Substitutions in a minibinder against coactosin-like protein

The starting design is an 82-residue helical minibinder that rests its first and fourth helices against coactosin-like protein, mostly along one helix of that target. Every structure and every effect on binding described here is a computational prediction, not a measurement.

Target sequence: MATKIDKEACRAAYNLVRDDGSAVIWVTFKYDGSTIVPGEQGAEYQHFIQQCTDDVRLFAFVRFTTGDAMSKRSKFALITWIGENVSGLQRAKTGTDKTLVKEVVQNFAKEFVISDRKELEEDFIKSELKKAGGANYDAQTE

Starting design: PSPEEREASRRAERARRERREVIAYLQRALPEMFPEESRRYERYRRVGGAGSAAGRRLRAEVEQLPQEERELFDFIAELFAQ

The predicted pose of the binder on its target:
Amino acid sequence: MATKIDKEACRAAYNLVRDDGSAVIWVTFKYDGSTIVPGEQGAEYQHFIQQCTDDVRLFAFVRFTTGDAMSKRSKFALITWIGENVSGLQRAKTGTDKTLVKEVVQNFAKEFVISDRKELEEDFIKSELKKAGGANYDAQTE
Amino acid sequence: PSPEEREASRRAERARRERREVIAYLQRALPEMFPEESRRYERYRRVGGAGSAAGRRLRAEVEQLPQEERELFDFIAELFAQ
């Protein structure tokens, strides 16, 4: 069965995280049968990390606040988590499924594909986002 | 067209390009990752797929496989139909 995405619901979740005034800083996208739908959401990054277990694959859109005291900035990441126990088939399907998520989650500073929980640590991600901030990429704008 | 419409069109084009690239990569990689399952699909296609008695028999054999193997056959078929 081909993977589908509930674009309306997933875009609403994406927009909630994009809203700097919202307390929600992350949302996951999960599978309901063959359809990708919004999963969990939260205001605490550690609660997102707790969902990334070895037997799970998921996508997440996350807001990080970076910069110094005089110029704080919100930077966004698309995170694809693929647990170590995820099958080869599921790993291959994640590659095509990610392109469906990116039709909805369009604006972010960097995407990450992660299988090691150490790479989910907030300081590590923030460091990677700082490197990317000057380089743009956002290939979608030009 | 408006600036918003032009930006949306550029995003759509990039998304379509990325999808084509992922599909092309997987078409090359799947025979190495899943050689037996890829050969099963090739036999199915070669004998005429659903339009032949041999193809319908192969499909019936696929339906008796464990769920993950059935899903793999369907994924391969869908990918190469692109």

On the binder's first helix, R11 lies against target Q106, E18 and R19 meet target T99, and V22 covers target G95 and T96. E18 also forms a salt bridge with target K102. On the fourth helix, L72 and F75 gather around target L89, while E78 reaches target A2. F34, in a binder loop, sits against target G88. Each step alters the parent, meaning the best design so far.

F75Y adds a hydroxyl to the fourth-helix ring that lies against target L89, A92 and K93. How does the variant fare against the parent? It is predicted to fare worse, and F75 stays. No reliable bound arrangement emerges, but a polar group may be hard to accommodate among these largely nonpolar contacts.

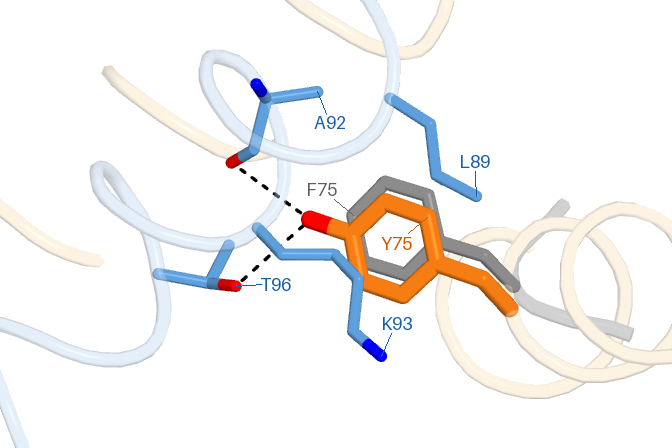
F75Y is shown with the old side chain in gray, the new one in orange, and target L89, A92, K93 and T96 in blue. The close-ups each come from a single predicted structure, whose polar contacts are dashed; some don't hold up in repeat predictions, and the text doesn't count them.

R19Q puts a shorter, neutral side chain in place of the first-helix arginine resting on target T99. Which binds more strongly, variant or parent? The parent does, by prediction. The variant cannot be placed with confidence, so it is only an inference that arginine's reach or charge matters here.

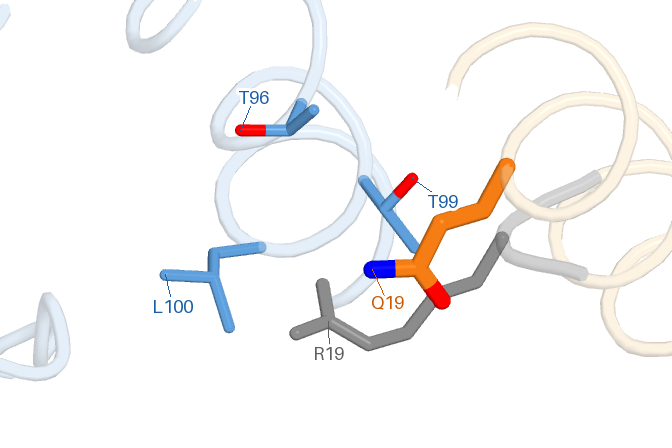
R19Q is shown beside target T96, T99 and L100.

R19Y replaces the same arginine over target T99 with an aromatic ring. Does that hurt or help? It hurts predicted binding, so R19 is kept, and the variant's position is again uncertain. Since neither an amide nor a bulky ring stands in for arginine, the site may prefer a long, flexible, positive side chain.

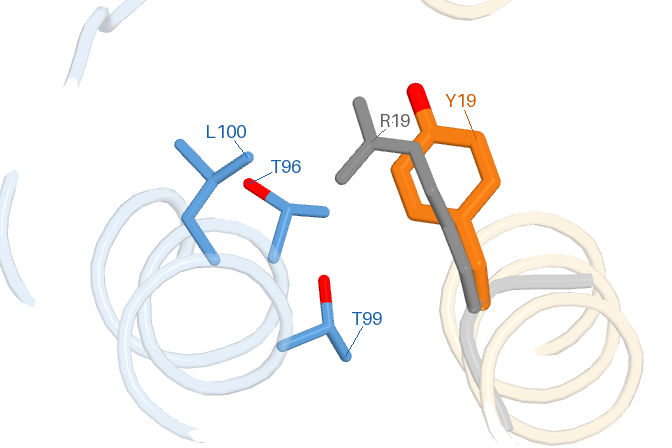
R19Y is shown beside target T96, T99 and L100.

E68I makes a hydrophobic residue of a fourth-helix glutamate that only grazes target S87 and L89. Which way does binding move? It moves far downward in the prediction, and E68 stays. No dependable complex results, and such faint original contacts do not explain so large a loss.

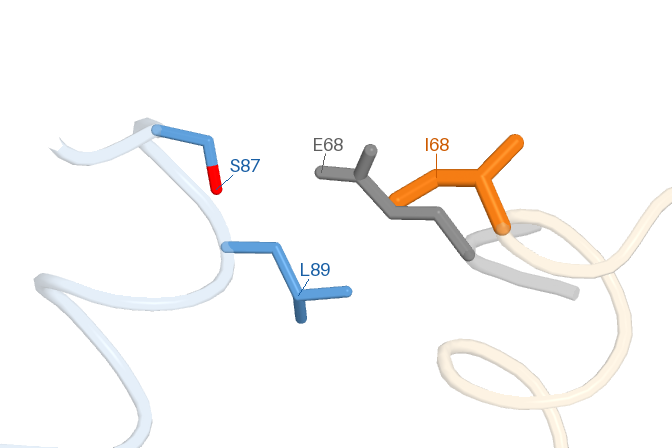
E68I is shown near target S87 and L89.

R11Q trades the first-helix arginine lying against target Q106 for a neutral amide. Does this weaken or strengthen binding? It is predicted to strengthen it, and R11Q is carried forward. Binder Q11 still meets Q106 and now hydrogen bonds to the backbone and side chain of target N107. Binder R19 also gains a hydrogen bond to the backbone of target T96. An amide can both donate and accept hydrogen bonds, which probably suits the polar target loop around N107.

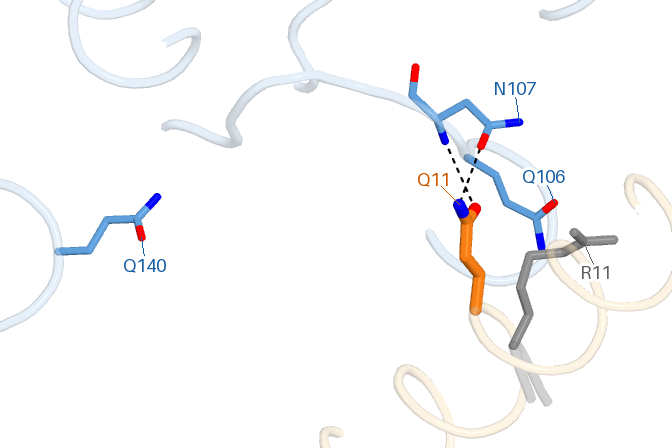
R11Q is shown with target Q106, N107 and Q140.

A12Q and L26I come together on the first helix, where A12 brushes target Q106 and L26 lightly touches target A92 and T96. How does the pair fare against the parent? It fares worse in the prediction, and neither is kept. Q12 only skims the target's R11, E103 and Q106, I26 stays as marginal as the leucine, and binder V22 loses its contact with target G95. The helix may sit less snugly, though neither substitution can be singled out.

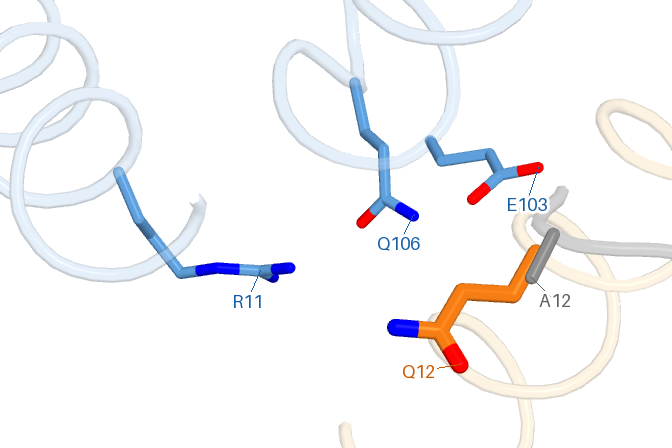
A12Q is shown with target R11, E103 and Q106.

E68P puts proline in the fourth helix, replacing a glutamate at the fringe of target L89. Which ranks higher, variant or parent? The parent is expected to bind more strongly and is retained. The variant has no well-defined placement. Proline lacks a backbone hydrogen-bond donor and isoleucine branches close to the backbone, so both losses here could reflect a preference for a polar, helix-friendly residue.

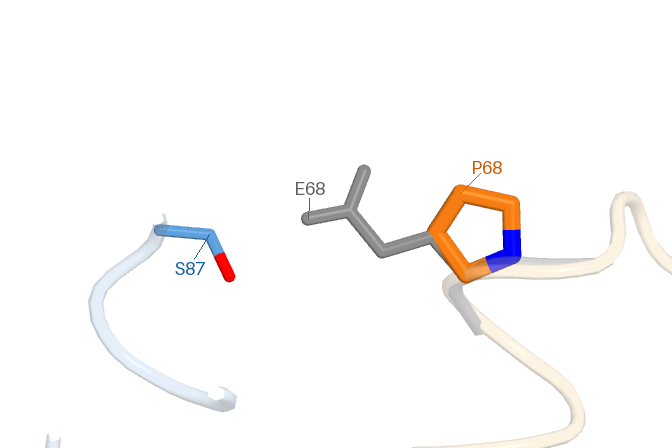
E68P is shown near target S87.

E78K reverses the charge of the fourth-helix residue that rests on target A2. Does it hurt or help? It hurts greatly in the computed comparison, so E78 stays. No convincing complex is found. A plausible reason is that glutamate complements the positive charge around the target's amino terminus, whereas lysine is repelled.

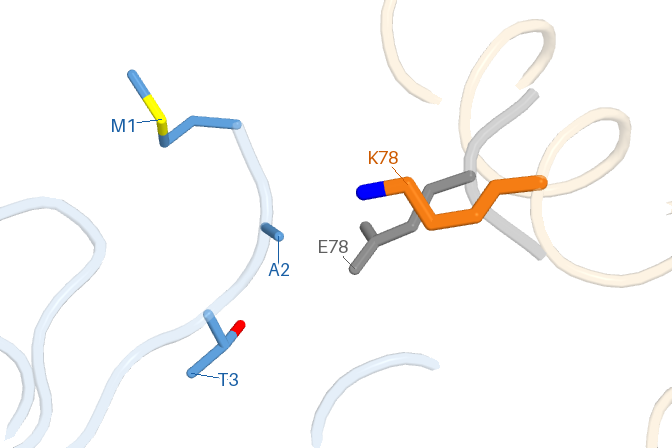
E78K is shown beside target M1, A2 and T3.

E71S shortens a fourth-helix glutamate that makes only glancing contact with target L89. In which direction does binding go? Predicted binding goes downward, and the parent stands. The variant's placement is unresolved and the contacts offer no explanation, though serine's weaker tendency to form helices might contribute.

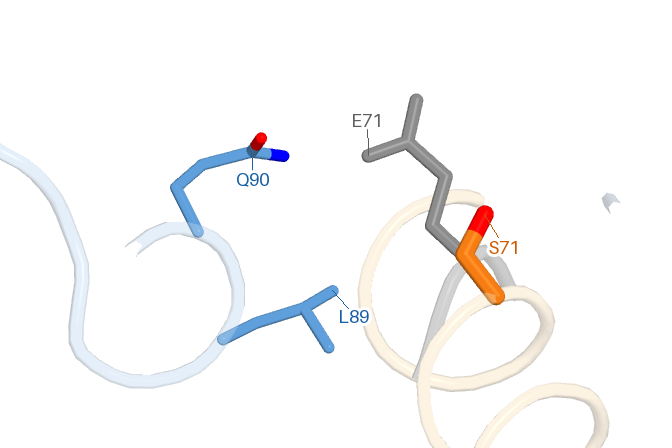
E71S is shown near target L89 and Q90.

E18R reverses the charge of a first-helix residue that lies on target T99 and K102, pairing with that lysine despite the like charge of target E111 nearby. Does binding weaken or strengthen? It is predicted to weaken sharply, and the substitution is dropped. No trustworthy arrangement is found. Arginine probably turns the attraction to K102 into repulsion, outweighing anything E111 could offer.

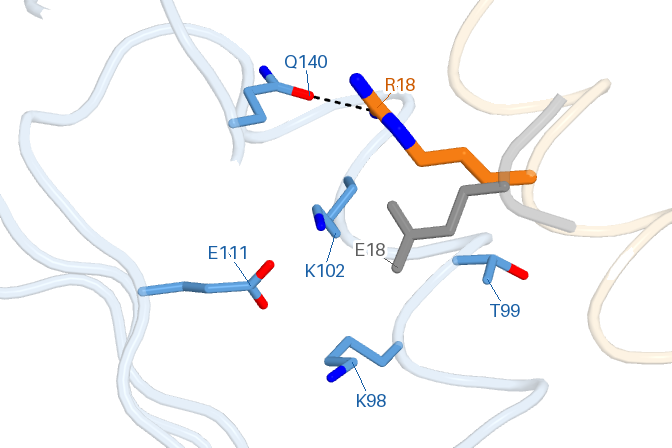
E18R is shown with target K98, T99, K102 and E111.

E18V replaces that same salt-bridging glutamate with a short, uncharged side chain. How does this variant fare? It fares far worse by prediction, so E18 remains, and again the binder finds no clear seat. Since removing the charge is very costly too, the likely common cause is the missing salt bridge to target K102.

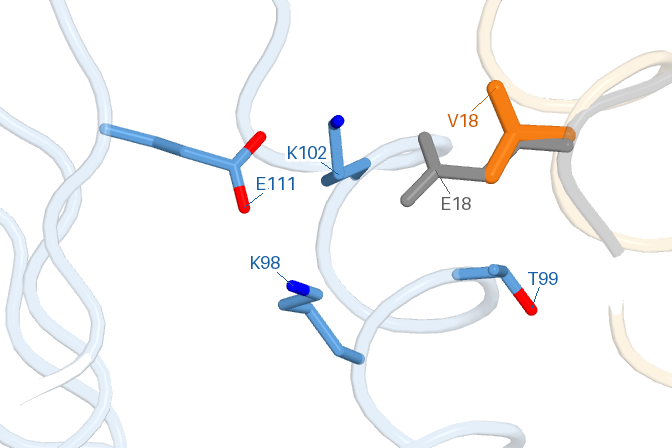
E18V is shown with target K98, T99, K102 and E111.

L72A trims a fourth-helix leucine that presses on target L89 down to a methyl group. Which binds more strongly, variant or parent? The variant is predicted to, and it becomes the parent. A72 still touches L89, and binder F34 now settles against that leucine too. Binder R16 gains contact with target E103, and binder E78 hydrogen bonds to the backbone of target T3. Meanwhile E18 loses its close packing with target K102, as does V22 with target G95. The smaller side chain may let L89 nestle further into the binder.

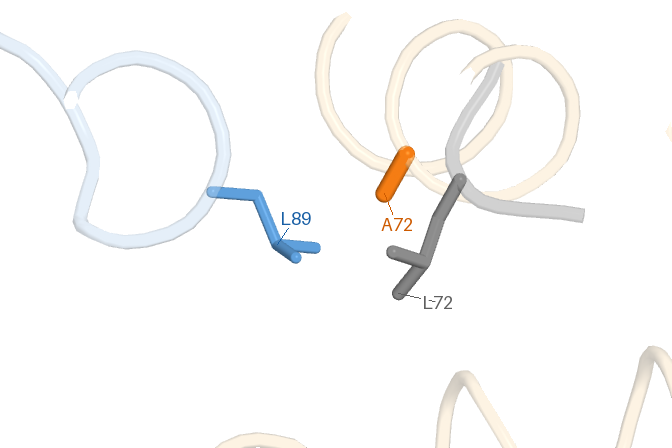
L72A is shown against target L89.

A15L enlarges a first-helix alanine that sits against target K102 and E103. Does the added bulk hurt or help? It helps modelled binding, and A15L is carried forward. L15 keeps those neighbors and also reaches target T99, while binder V22 regains target G95. In exchange, the binder loses the hydrogen bonds from Q11 to target N107 and from the A8 backbone to target Q106. Covering the nonpolar parts of the threonine, lysine and glutamate side chains seems to be worth more than those bonds.

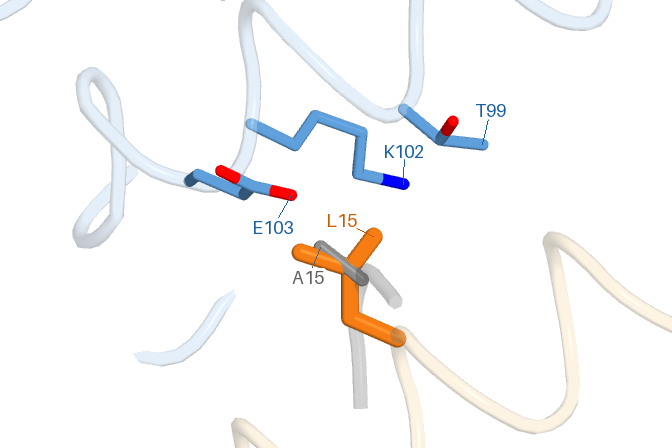
A15L is shown with target T99, K102 and E103.

F34Q puts a polar amide in place of the binder loop's aromatic ring, which now rests on target L89. Which way does binding move? The prediction moves steeply downward, so F34 stays. The variant cannot be positioned reliably, but glutamine is presumably a poor replacement for the broad hydrophobic face that covers L89.

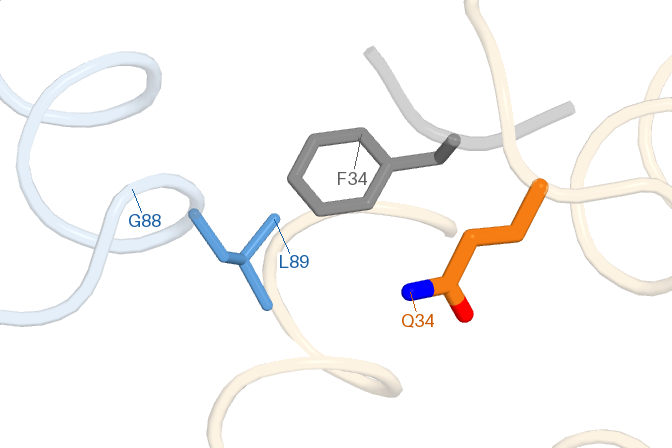
F34Q is shown near target G88 and L89, with the variant laid onto the parent's pose.

R43E reverses a charge on the second helix, and L79M puts a longer, more flexible side chain on the fourth. Neither original residue is in steady contact with the target. Do they together weaken or strengthen binding? They are predicted to strengthen it, and both are kept. M79 now lies against target T96, while E43 makes no lasting contact. Methionine's reach is a plausible reason, but the pair is not separated, and the change in charge could also matter.

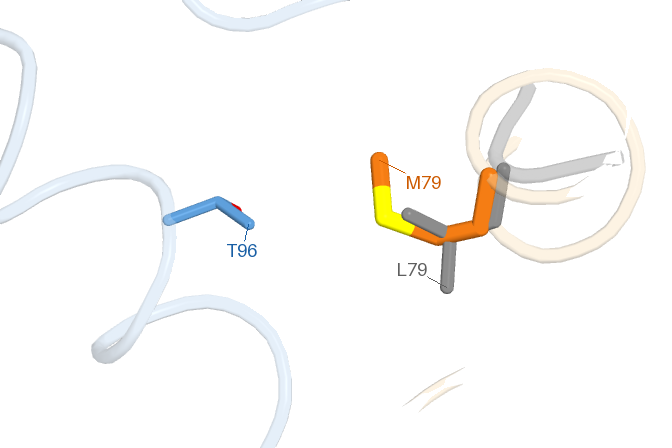
L79M is shown beside target T96.

E18S and R19P alter neighbors on the first helix. Both original residues touch target T99, with E18 salt-bridged to target K102 and R19 hydrogen bonded to T99 and the backbone of target T96. Is the variant or the parent stronger? The parent is, by a wide predicted margin, and it is retained. The binder shifts, S18 has no stable contact, and P19 touches T99 without the hydrogen bonds. Binder L15 also comes away from target T99, K102 and E103. Lost polar anchors and a helix distorted by proline could both contribute.

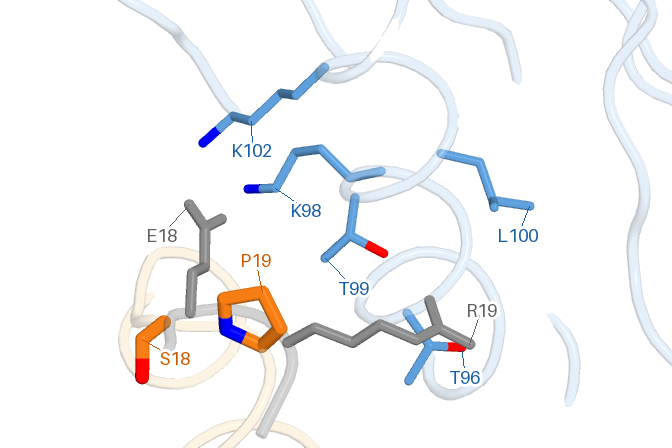
E18S and R19P are shown with target T96, K98, T99, L100 and K102.

L15A and M79L restore two starting residues, removing the leucine over target T99, K102 and E103 and the methionine on target T96. How does this variant compare with the parent? Its predicted binding is far weaker, so L15 and M79 stay. A15 touches K102 and E103 but not T99, L79 makes no steady contact, and binder V22 loses target G95. The hydrogen bonds from binder A8 and Q11 to target Q106 and N107 return without making up the difference. Because E43 is still present, the loss points to the packing of the two larger side chains, although their shares are unknown.

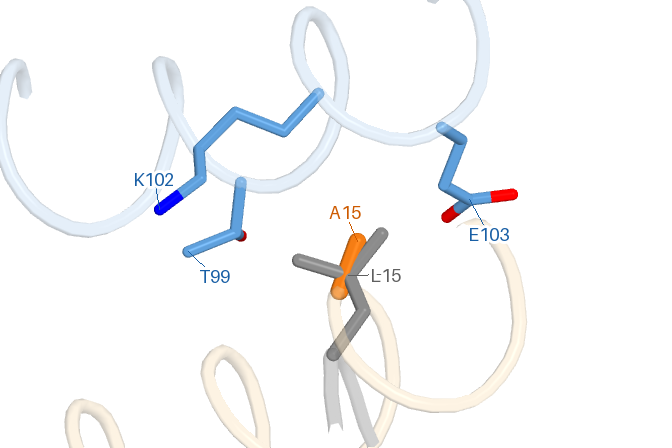
L15A is shown with target T99, K102 and E103.

The best design overall carries R11Q, A15L, R43E, L72A and L79M. It is predicted to bind far better than the starting design, and its interface is modelled with confidence.

Final design: PSPEEREASRQAERLRRERREVIAYLQRALPEMFPEESRRYEEYRRVGGAGSAAGRRLRAEVEQLPQEEREAFDFIAEMFAQ

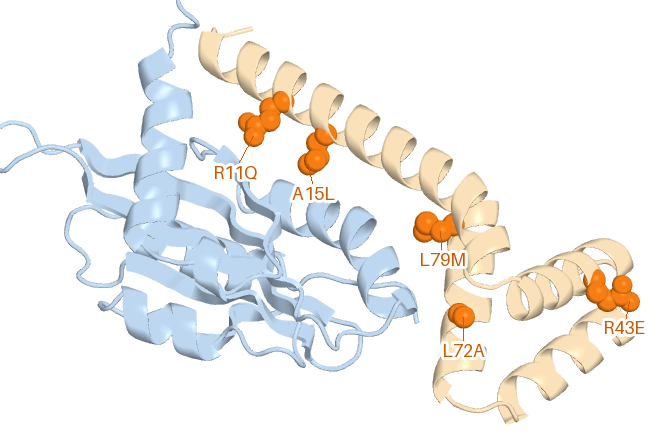
The final complex is shown with the target in pale blue, the binder in pale orange, and the side chains that differ from the start as orange spheres.

What does this target want from a binder? Around target L89, A92 and K93, the predictions favor a fitted hydrophobic surface: phenylalanines at binder positions 34 and 75, with a small alanine at 72. Further along the target helix, they favor nonpolar side chains with enough reach, namely L26 on target A92, V22 on G95 and T96, and L15 across T99, K102 and E103. Binder M79 on target T96 fits this picture, though it is never changed alone.

The favored polar anchors are glutamate at 18 for target K102, arginine at 19 for target T99 and the T96 backbone, and glutamate at 78 beside the target's amino terminus. Glutamine is preferred to arginine at 11, where it ends up hydrogen bonded to the backbone of target Q106. The predictions argue against making 34 or 75 more polar, removing the charge at 18 or 19, and reversing it at 18 or 78. They also disfavor the helix prolines tried, and they favor keeping glutamate at 68 and 71, even though those binder residues hardly meet the target.